Designing a minibinder against a TrmH family RNA methyltransferase

The target is an RNA methyltransferase of the TrmH family: MFHLPLHGRVPRRCLYRHFQFRTASTGIKLALFQPDIARNVGAIIRLTACFGVPLSIIRPTSFTLDDRSMKRASLDYGPLAHLSVHENWDKFQSERPPGRLILFTTRGATPLDEFRFQDGDTLLFGSETAGVPDTVHNEADARVVIPIREETRSLNLAISAGIALWEAIRK

The starting design is this minibinder: MNHFSFEDVAYLLMDMVLFLVYEPGEDADYEEYKRQLYDIFSRYDPEQAEEKIEELEEMREEVERELEEEEQ

Computed backbone of the complex, before any changes:
Amino acid sequence: MFHLPLHGRVPRRCLYRHFQFRTASTGIKLALFQPDIARNVGAIIRLTACFGVPLSIIRPTSFTLDDRSMKRASLDYGPLAHLSVHENWDKFQSERPPGRLILFTTRGATPLDEFRFQDGDTLLFGSETAGVPDTVHNEADARVVIPIREETRSLNLAISAGIALWEAIRK
Amino acid sequence: MNHFSFEDVAYLLMDMVLFLVYEPGEDADYEEYKRQLYDIFSRYDPEQAEEKIEELEEMREEVERELEEEEQ
């Protein structure tokens, strides 16, 4: 019955001691639509555990949820993550709690620094390679873009999620 | 309601970049991710952006030392 955080010896890869005692109480949630890259999902599991934010993954994915990268991330932070997996978009929509759906996209979007988040917002990110279908795009309550100075490459999904969560939580 | 400081979030993002770079799999582009972090940090606190990139480099060196020790 006596248990301490099991990372004991610290690795550089574990932020457990810095964030385990903080919980975001804004009702902000994160959702990933059909993510393609397991490593990004593993990073986002760590991120959402540190912020205390629920994470939804909307299938299908090109990798399994027991992929090695996700398993390692889940093992390190899994007890603190509120991870849900939904078989498809319709299931996600029917199962998610009330709140706005905020799609991060470059199409028809408000810059992040001009957007006001609300408690209960779900921040939705599309597939790294394909984004989201038009039906998903049009069902979102708002669309937001993270402006970057360099236009030659898209922002990494996990980095995008981290910035978006910070903006949503700090307000 | 808990508040996360710039320092907390910057550290988390830097750790996440190192996770992405050193997790086995497809090659990750550290210099590109570093540049993305610098651009973003500069928008929030330009004075601290250079300092945070230096801290990232120190964190990276520590990761590499730990990986070498694990192989011995």

All structures here are predicted, and every binding outcome is computed from their interfaces rather than measured.

What happens with Y33H, which puts a smaller ring in the binder's second helix? Predicted affinity falls. Tyr33 lies against the target's Asn156 and Ile159 and hydrogen-bonds to Asn156. Histidine still touches both but makes no such bond, and the binder's Asp29 and Glu32 let go of the target's Arg153. The longer tyrosine probably fits this partly polar, partly greasy patch better.

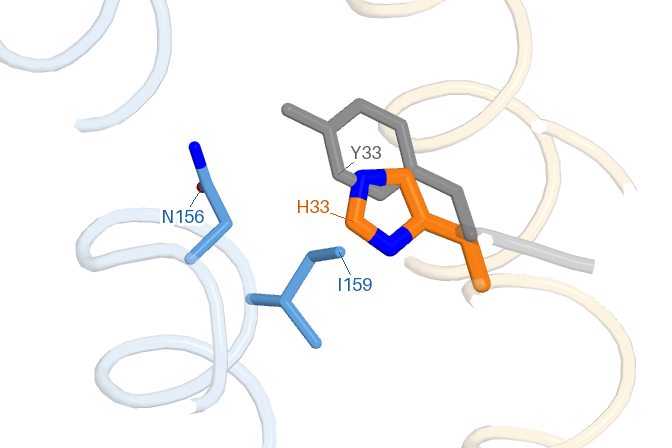
Y33H beside the target's Asn156 and Ile159, with the old side chain in gray, the new one in orange and target residues in blue. In every panel, a dashed line is a polar contact in that particular model; the text goes by what most predictions agree on, which may be fewer bonds.

How does the starting design respond to L37R, a positive charge one turn along the same helix? The calculation strongly disfavors it. Leu37 only grazes the target's Ile159, and the arginine candidate cannot be placed reliably on the target, so its contacts are unknown. A charge may be hard to accommodate beside that nonpolar surface, or it may upset the binder's own packing.

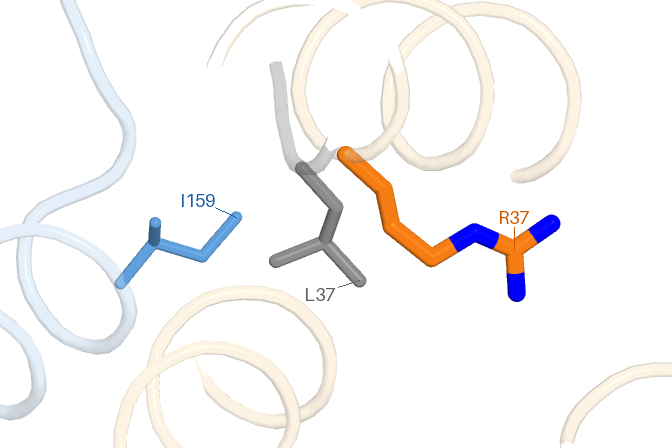
L37R near the target's Ile159, with the candidate superimposed on the earlier design's pose.

What comes of Y44I, which trades a ring for a branched side chain farther along the second helix? This candidate is predicted to bind more weakly than the start. Tyr44 rests against the target's Trp166, Glu167 and Arg170 and forms a hydrogen bond with Glu167. Isoleucine reaches only Trp166, suggesting that this site rewards a broad ring with a polar tip.

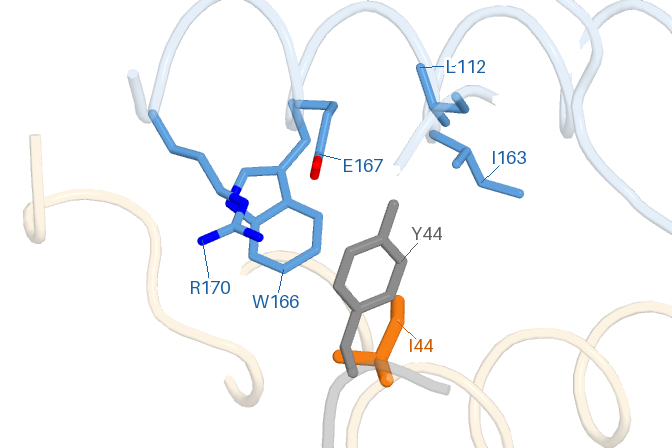
Y44I with the target's Leu112, Ile163, Trp166, Glu167 and Arg170.

How does L20R, in the first helix, compare with the start? Computed binding goes down sharply. Leu20 sits against the target's Arg39 and Ala43, and its backbone hydrogen-bonds to Arg39. Arginine finds a hydrogen bond to the target's Asn40 but brings its positive charge close to that of Arg39. The binder shifts, and its Phe19 comes away from the target's Gly42 and Ala43. Repulsion and lost packing likely outweigh the new bond.

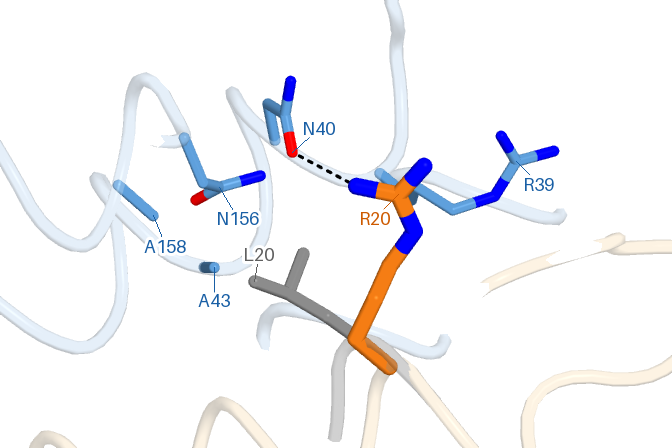
L20R among the target's Arg39, Asn40, Ala43, Asn156 and Ala158.

What does V17M, a longer nonpolar side chain in the first helix, do? It lowers predicted affinity. Val17 nestles against the target's Ile159, whereas methionine hardly meets it. Elsewhere the changes are mixed: the binder's Glu26 gains a salt bridge to the target's Arg39, while its Gln36 loses a hydrogen bond to the target backbone at Asn156. Compact valine seems to suit the space better than a flexible chain.

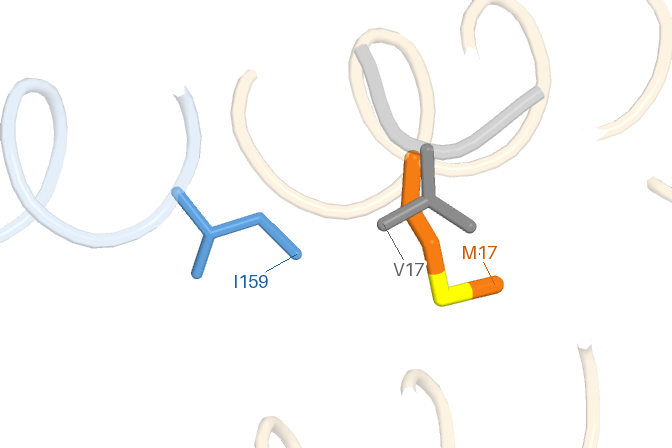
V17M next to the target's Ile159.

And what of Y33N, a small amide in the second helix? It is predicted to bind far more weakly than the start. Asparagine keeps contact with the target's Ile159 but loses both the packing and the hydrogen bond with Asn156. Histidine, which still covers Asn156, costs less, so the surface of a ring appears to matter here.

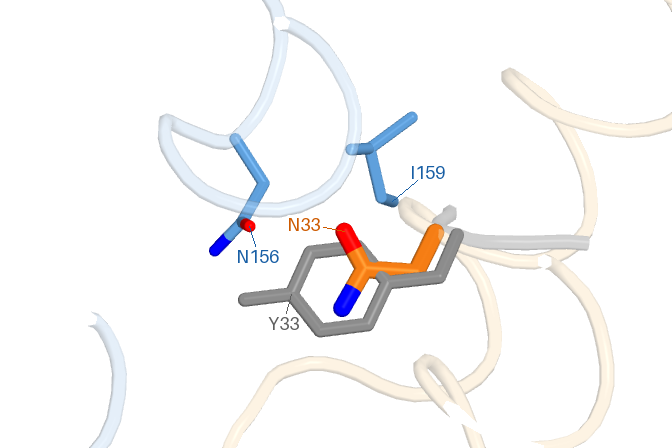
Y33N with the target's Asn156 and Ile159.

What follows from G25W, in the loop between the first two helices? The edit is disfavored by the calculation. Gly25 just brushes the target's Arg39, and tryptophan does no more than brush its Arg72. The binder settles differently, gaining some packing elsewhere but losing, among other contacts, the salbridge from its Asp8 to the target's Arg22. The bulk buys little direct contact, and the loop may depend on glycine's flexibility.

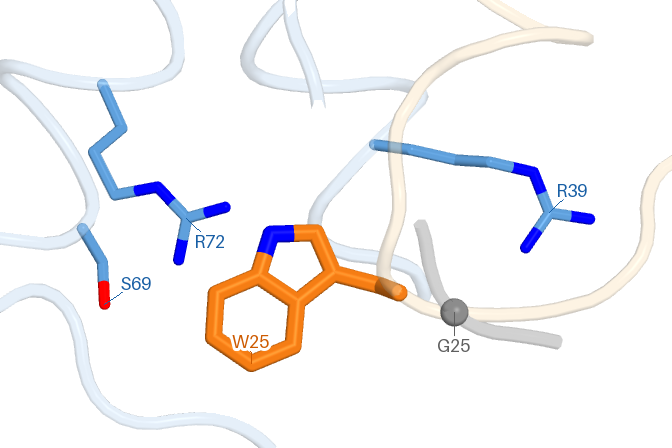
G25W near the target's Arg39, Ser69 and Arg72.

How does L12M, an unbranched side chain in the first helix, fare? Predicted affinity rises, and this candidate becomes the best design so far. Leu12 touches the target's Phe19, Leu47, Cys50 and Phe51, and methionine keeps all but Cys50. The binder's Met16 now meets the target's Leu47, and its Leu37 meets Ile159, though some other packing is lost. Pliable methionine may let the helix settle into this hydrophobic patch, but the contacts alone do not explain the gain.

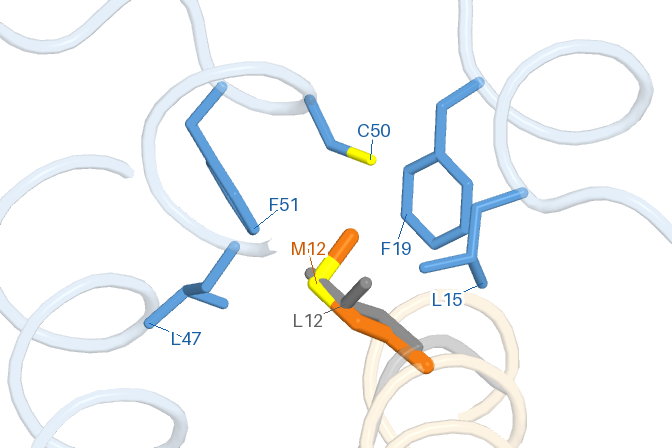
L12M among the target's Leu15, Phe19, Leu47, Cys50 and Phe51.

With L12M carried forward, what is the effect of P24L in the loop after the first helix? Computed binding stays about level, and the edit is not kept. Pro24 scarcely reaches the target's Leu6, while leucine lies against the target's Arg39, Gly42, Ala43 and Ser69 and hydrogen-bonds to Ser69 through its backbone. However, the binder's Phe19 leaves Gly42 and its Glu26 loses a backbone hydrogen bond to Arg39, so gains and losses may cancel.

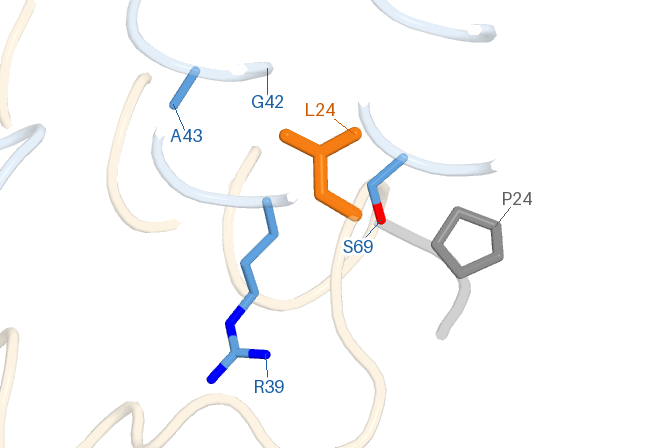
P24L with the target's Arg39, Gly42, Ala43 and Ser69, the earlier binder overlaid on the new pose.

What about Y33I, a purely nonpolar side chain in the second helix? Predicted affinity drops steeply from that of the best design so far. Isoleucine has no hold on the target's Asn156 and only skims Ile159, which the binder's Leu37 also leaves. Together with histidine and asparagine, this suggests that neither polarity nor greasiness alone replaces the reach of tyrosine's ring.

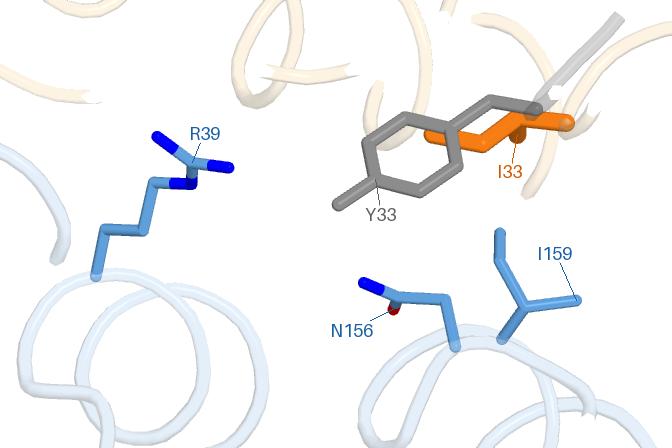
Y33I beside the target's Arg39, Asn156 and Ile159.

Where does F19V, in the binder's first helix, leave the design? Computed binding goes down. The binder's Phe19 spreads across Gly42, Ala43 and Arg46 of a target helix, whereas valine touches the target's Ala73 instead. Glycine and alanine leave a shallow surface that a large ring can cover and valine probably cannot. A new salbridge between the binder's Glu23 and the target's Arg72 evidently does not compensate.

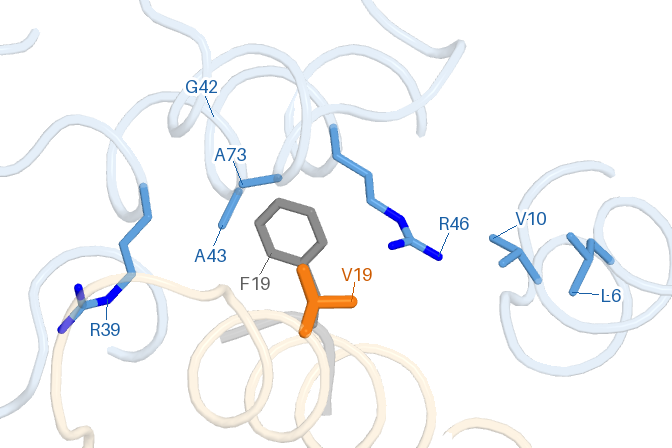
F19V with target residues including Gly42, Ala43, Arg46 and Ala73.

What does R43Y, exchanging a charge for a ring in the second helix, bring? The candidate is predicted to bind more tightly, making L12M/R43Y the best design so far. Arg43 leans on the target's Pro147 and hydrogen-bonds to its backbone, while tyrosine bonds to the target's Asp113 instead. The binder's Met12, Gln36 and Ile40 also gain packing with the target's Gly162, Ile159 and Leu155, respectively. A hydroxyl pairs well with a carboxylate, so the benefit may come from that bond, the closer seating, or both.

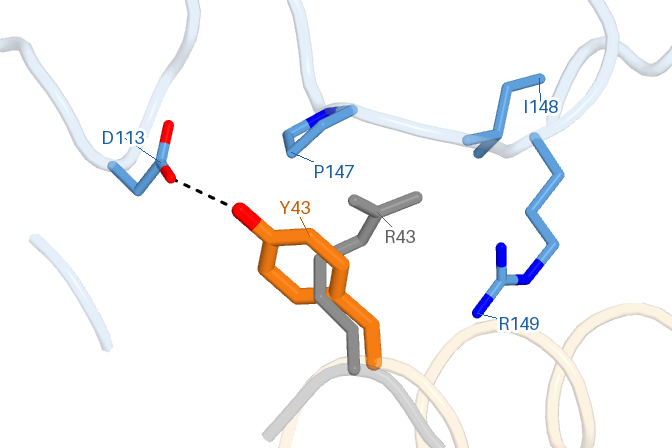
R43Y with the target's Asp113, Pro147, Ile148 and Arg149.

On top of L12M/R43Y, how does M16V in the first helix perform? Predicted affinity is essentially unchanged, so methionine stays. Valine retains contact with the target's Leu47 and Ala158 but not Ile159. As the binder shifts, its Tyr33 loses the hydrogen bond to the target's Asn156, while its Asp8 forms a salt bridge with the target's Arg22, perhaps balancing the losses.

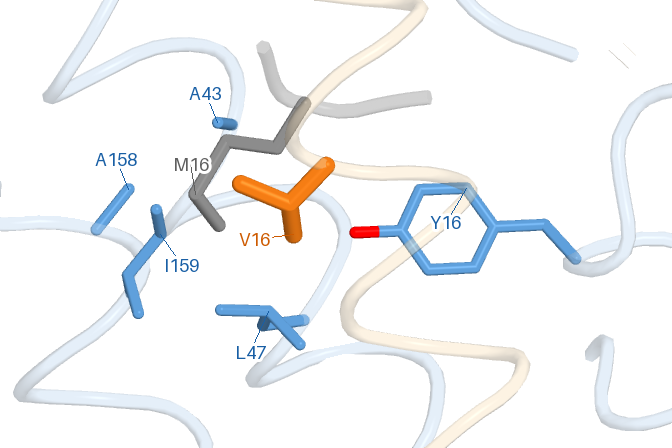
M16V among the target's Tyr16, Ala43, Leu47, Ala158 and Ile159.

What happens when V9L enlarges a side chain early in the first helix? The calculation has no clear preference, and valine is retained. Either residue rests on the target's Trp166, which seems to accept both shapes. Amid several rearrangements, the binder's Tyr33 again loses its hydrogen bond to the target's Asn156 without a net penalty, hinting that this bond is not the whole of tyrosine's value.

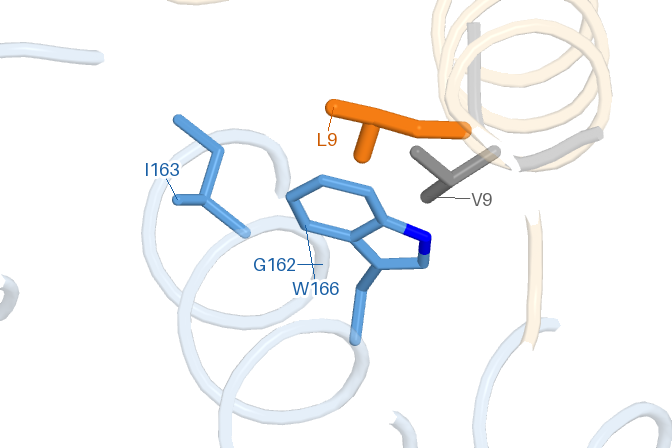
V9L beside the target's Gly162, Ile163 and Trp166.

How does F4L, in the binder's N-terminal loop, turn out? It is predicted to bind about as tightly as the best design so far and is not adopted. Like Phe4, leucine contacts the target's Phe51 and makes a backbone hydrogen bond to Trp166. It also reaches the target's Phe21 as the binder shifts. An aromatic ring therefore appears optional here.

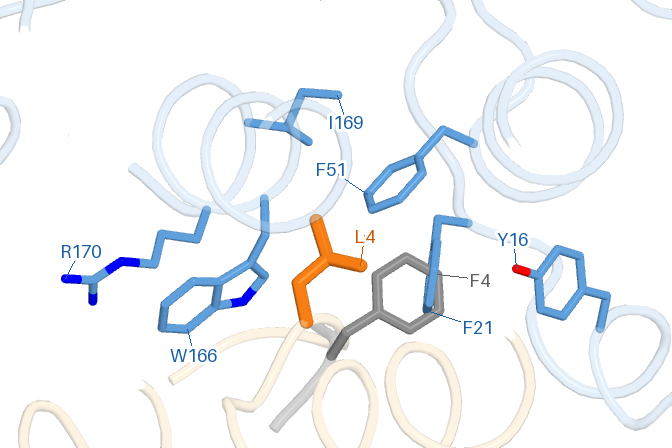
F4L with target residues including Phe21, Phe51 and Trp166.

What does N2R, a charge near the binder's N terminus, change? Computed binding holds about steady, and asparagine remains. Asn2 hydrogen-bonds to the target's Thr23, whereas arginine finds no lasting partner and the binder moves on the target. That bond, at a presumably mobile chain end, probably contributes little.

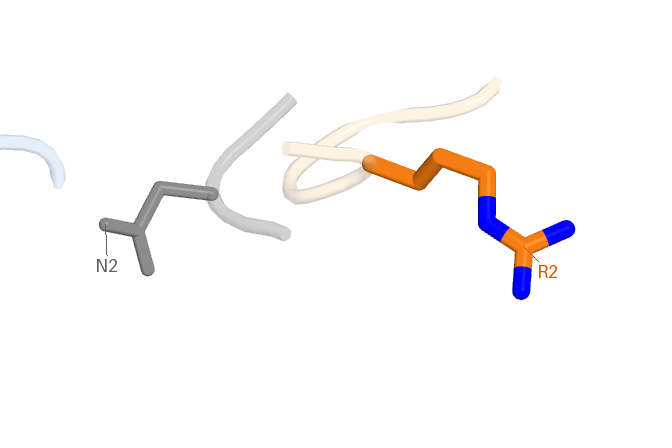
N2R with the earlier binder overlaid on the new pose and no target residue near enough to draw.

The best design overall carries L12M/R43Y and is predicted, with a confidently modelled interface, to bind far more tightly than the start: MNHFSFEDVAYMLMDMVLFLVYEPGEDADYEEYKRQLYDIFSYYDPEQAEEKIEELEEMREEVERELEEEEQ

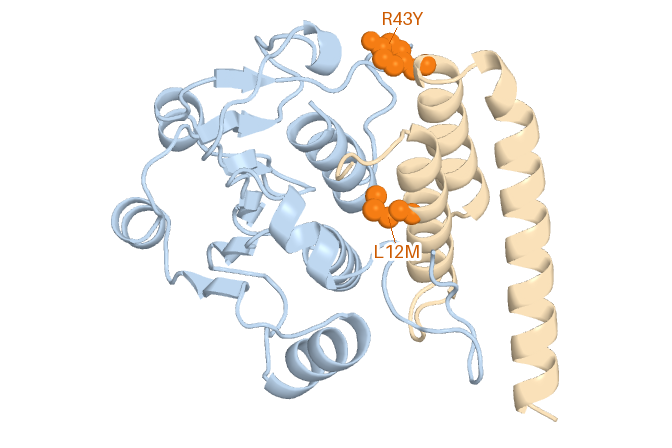
The final complex, with the target in pale blue, the binder in pale orange and the side chains changed by L12M/R43Y as orange spheres.

Against this target, the predictions favor a binder whose first helix presents a nonpolar face. Methionine is preferred to leucine at position 12, against the target's Leu47, Phe51 and Gly162. Compact Val17 suits the target's Ile159, the ring of the binder's Phe19 covers the target's Gly42, Ala43 and Arg46, and uncharged Leu20 fits beside its Arg39. Binder positions 4, 9 and 16 tolerate the nonpolar alternatives tried.

From the second helix, the predictions favor rings with polar tips: Tyr33 at the target's Asn156 and Ile159, Tyr43 at its Asp113, and Tyr44 at its Trp166 and Glu167. They disfavor smaller side chains at binder positions 19, 33 and 44, methionine at 17 and tryptophan at 25. The heaviest predicted penalties come from removing the ring at position 33 or placing arginine at 20 or 37.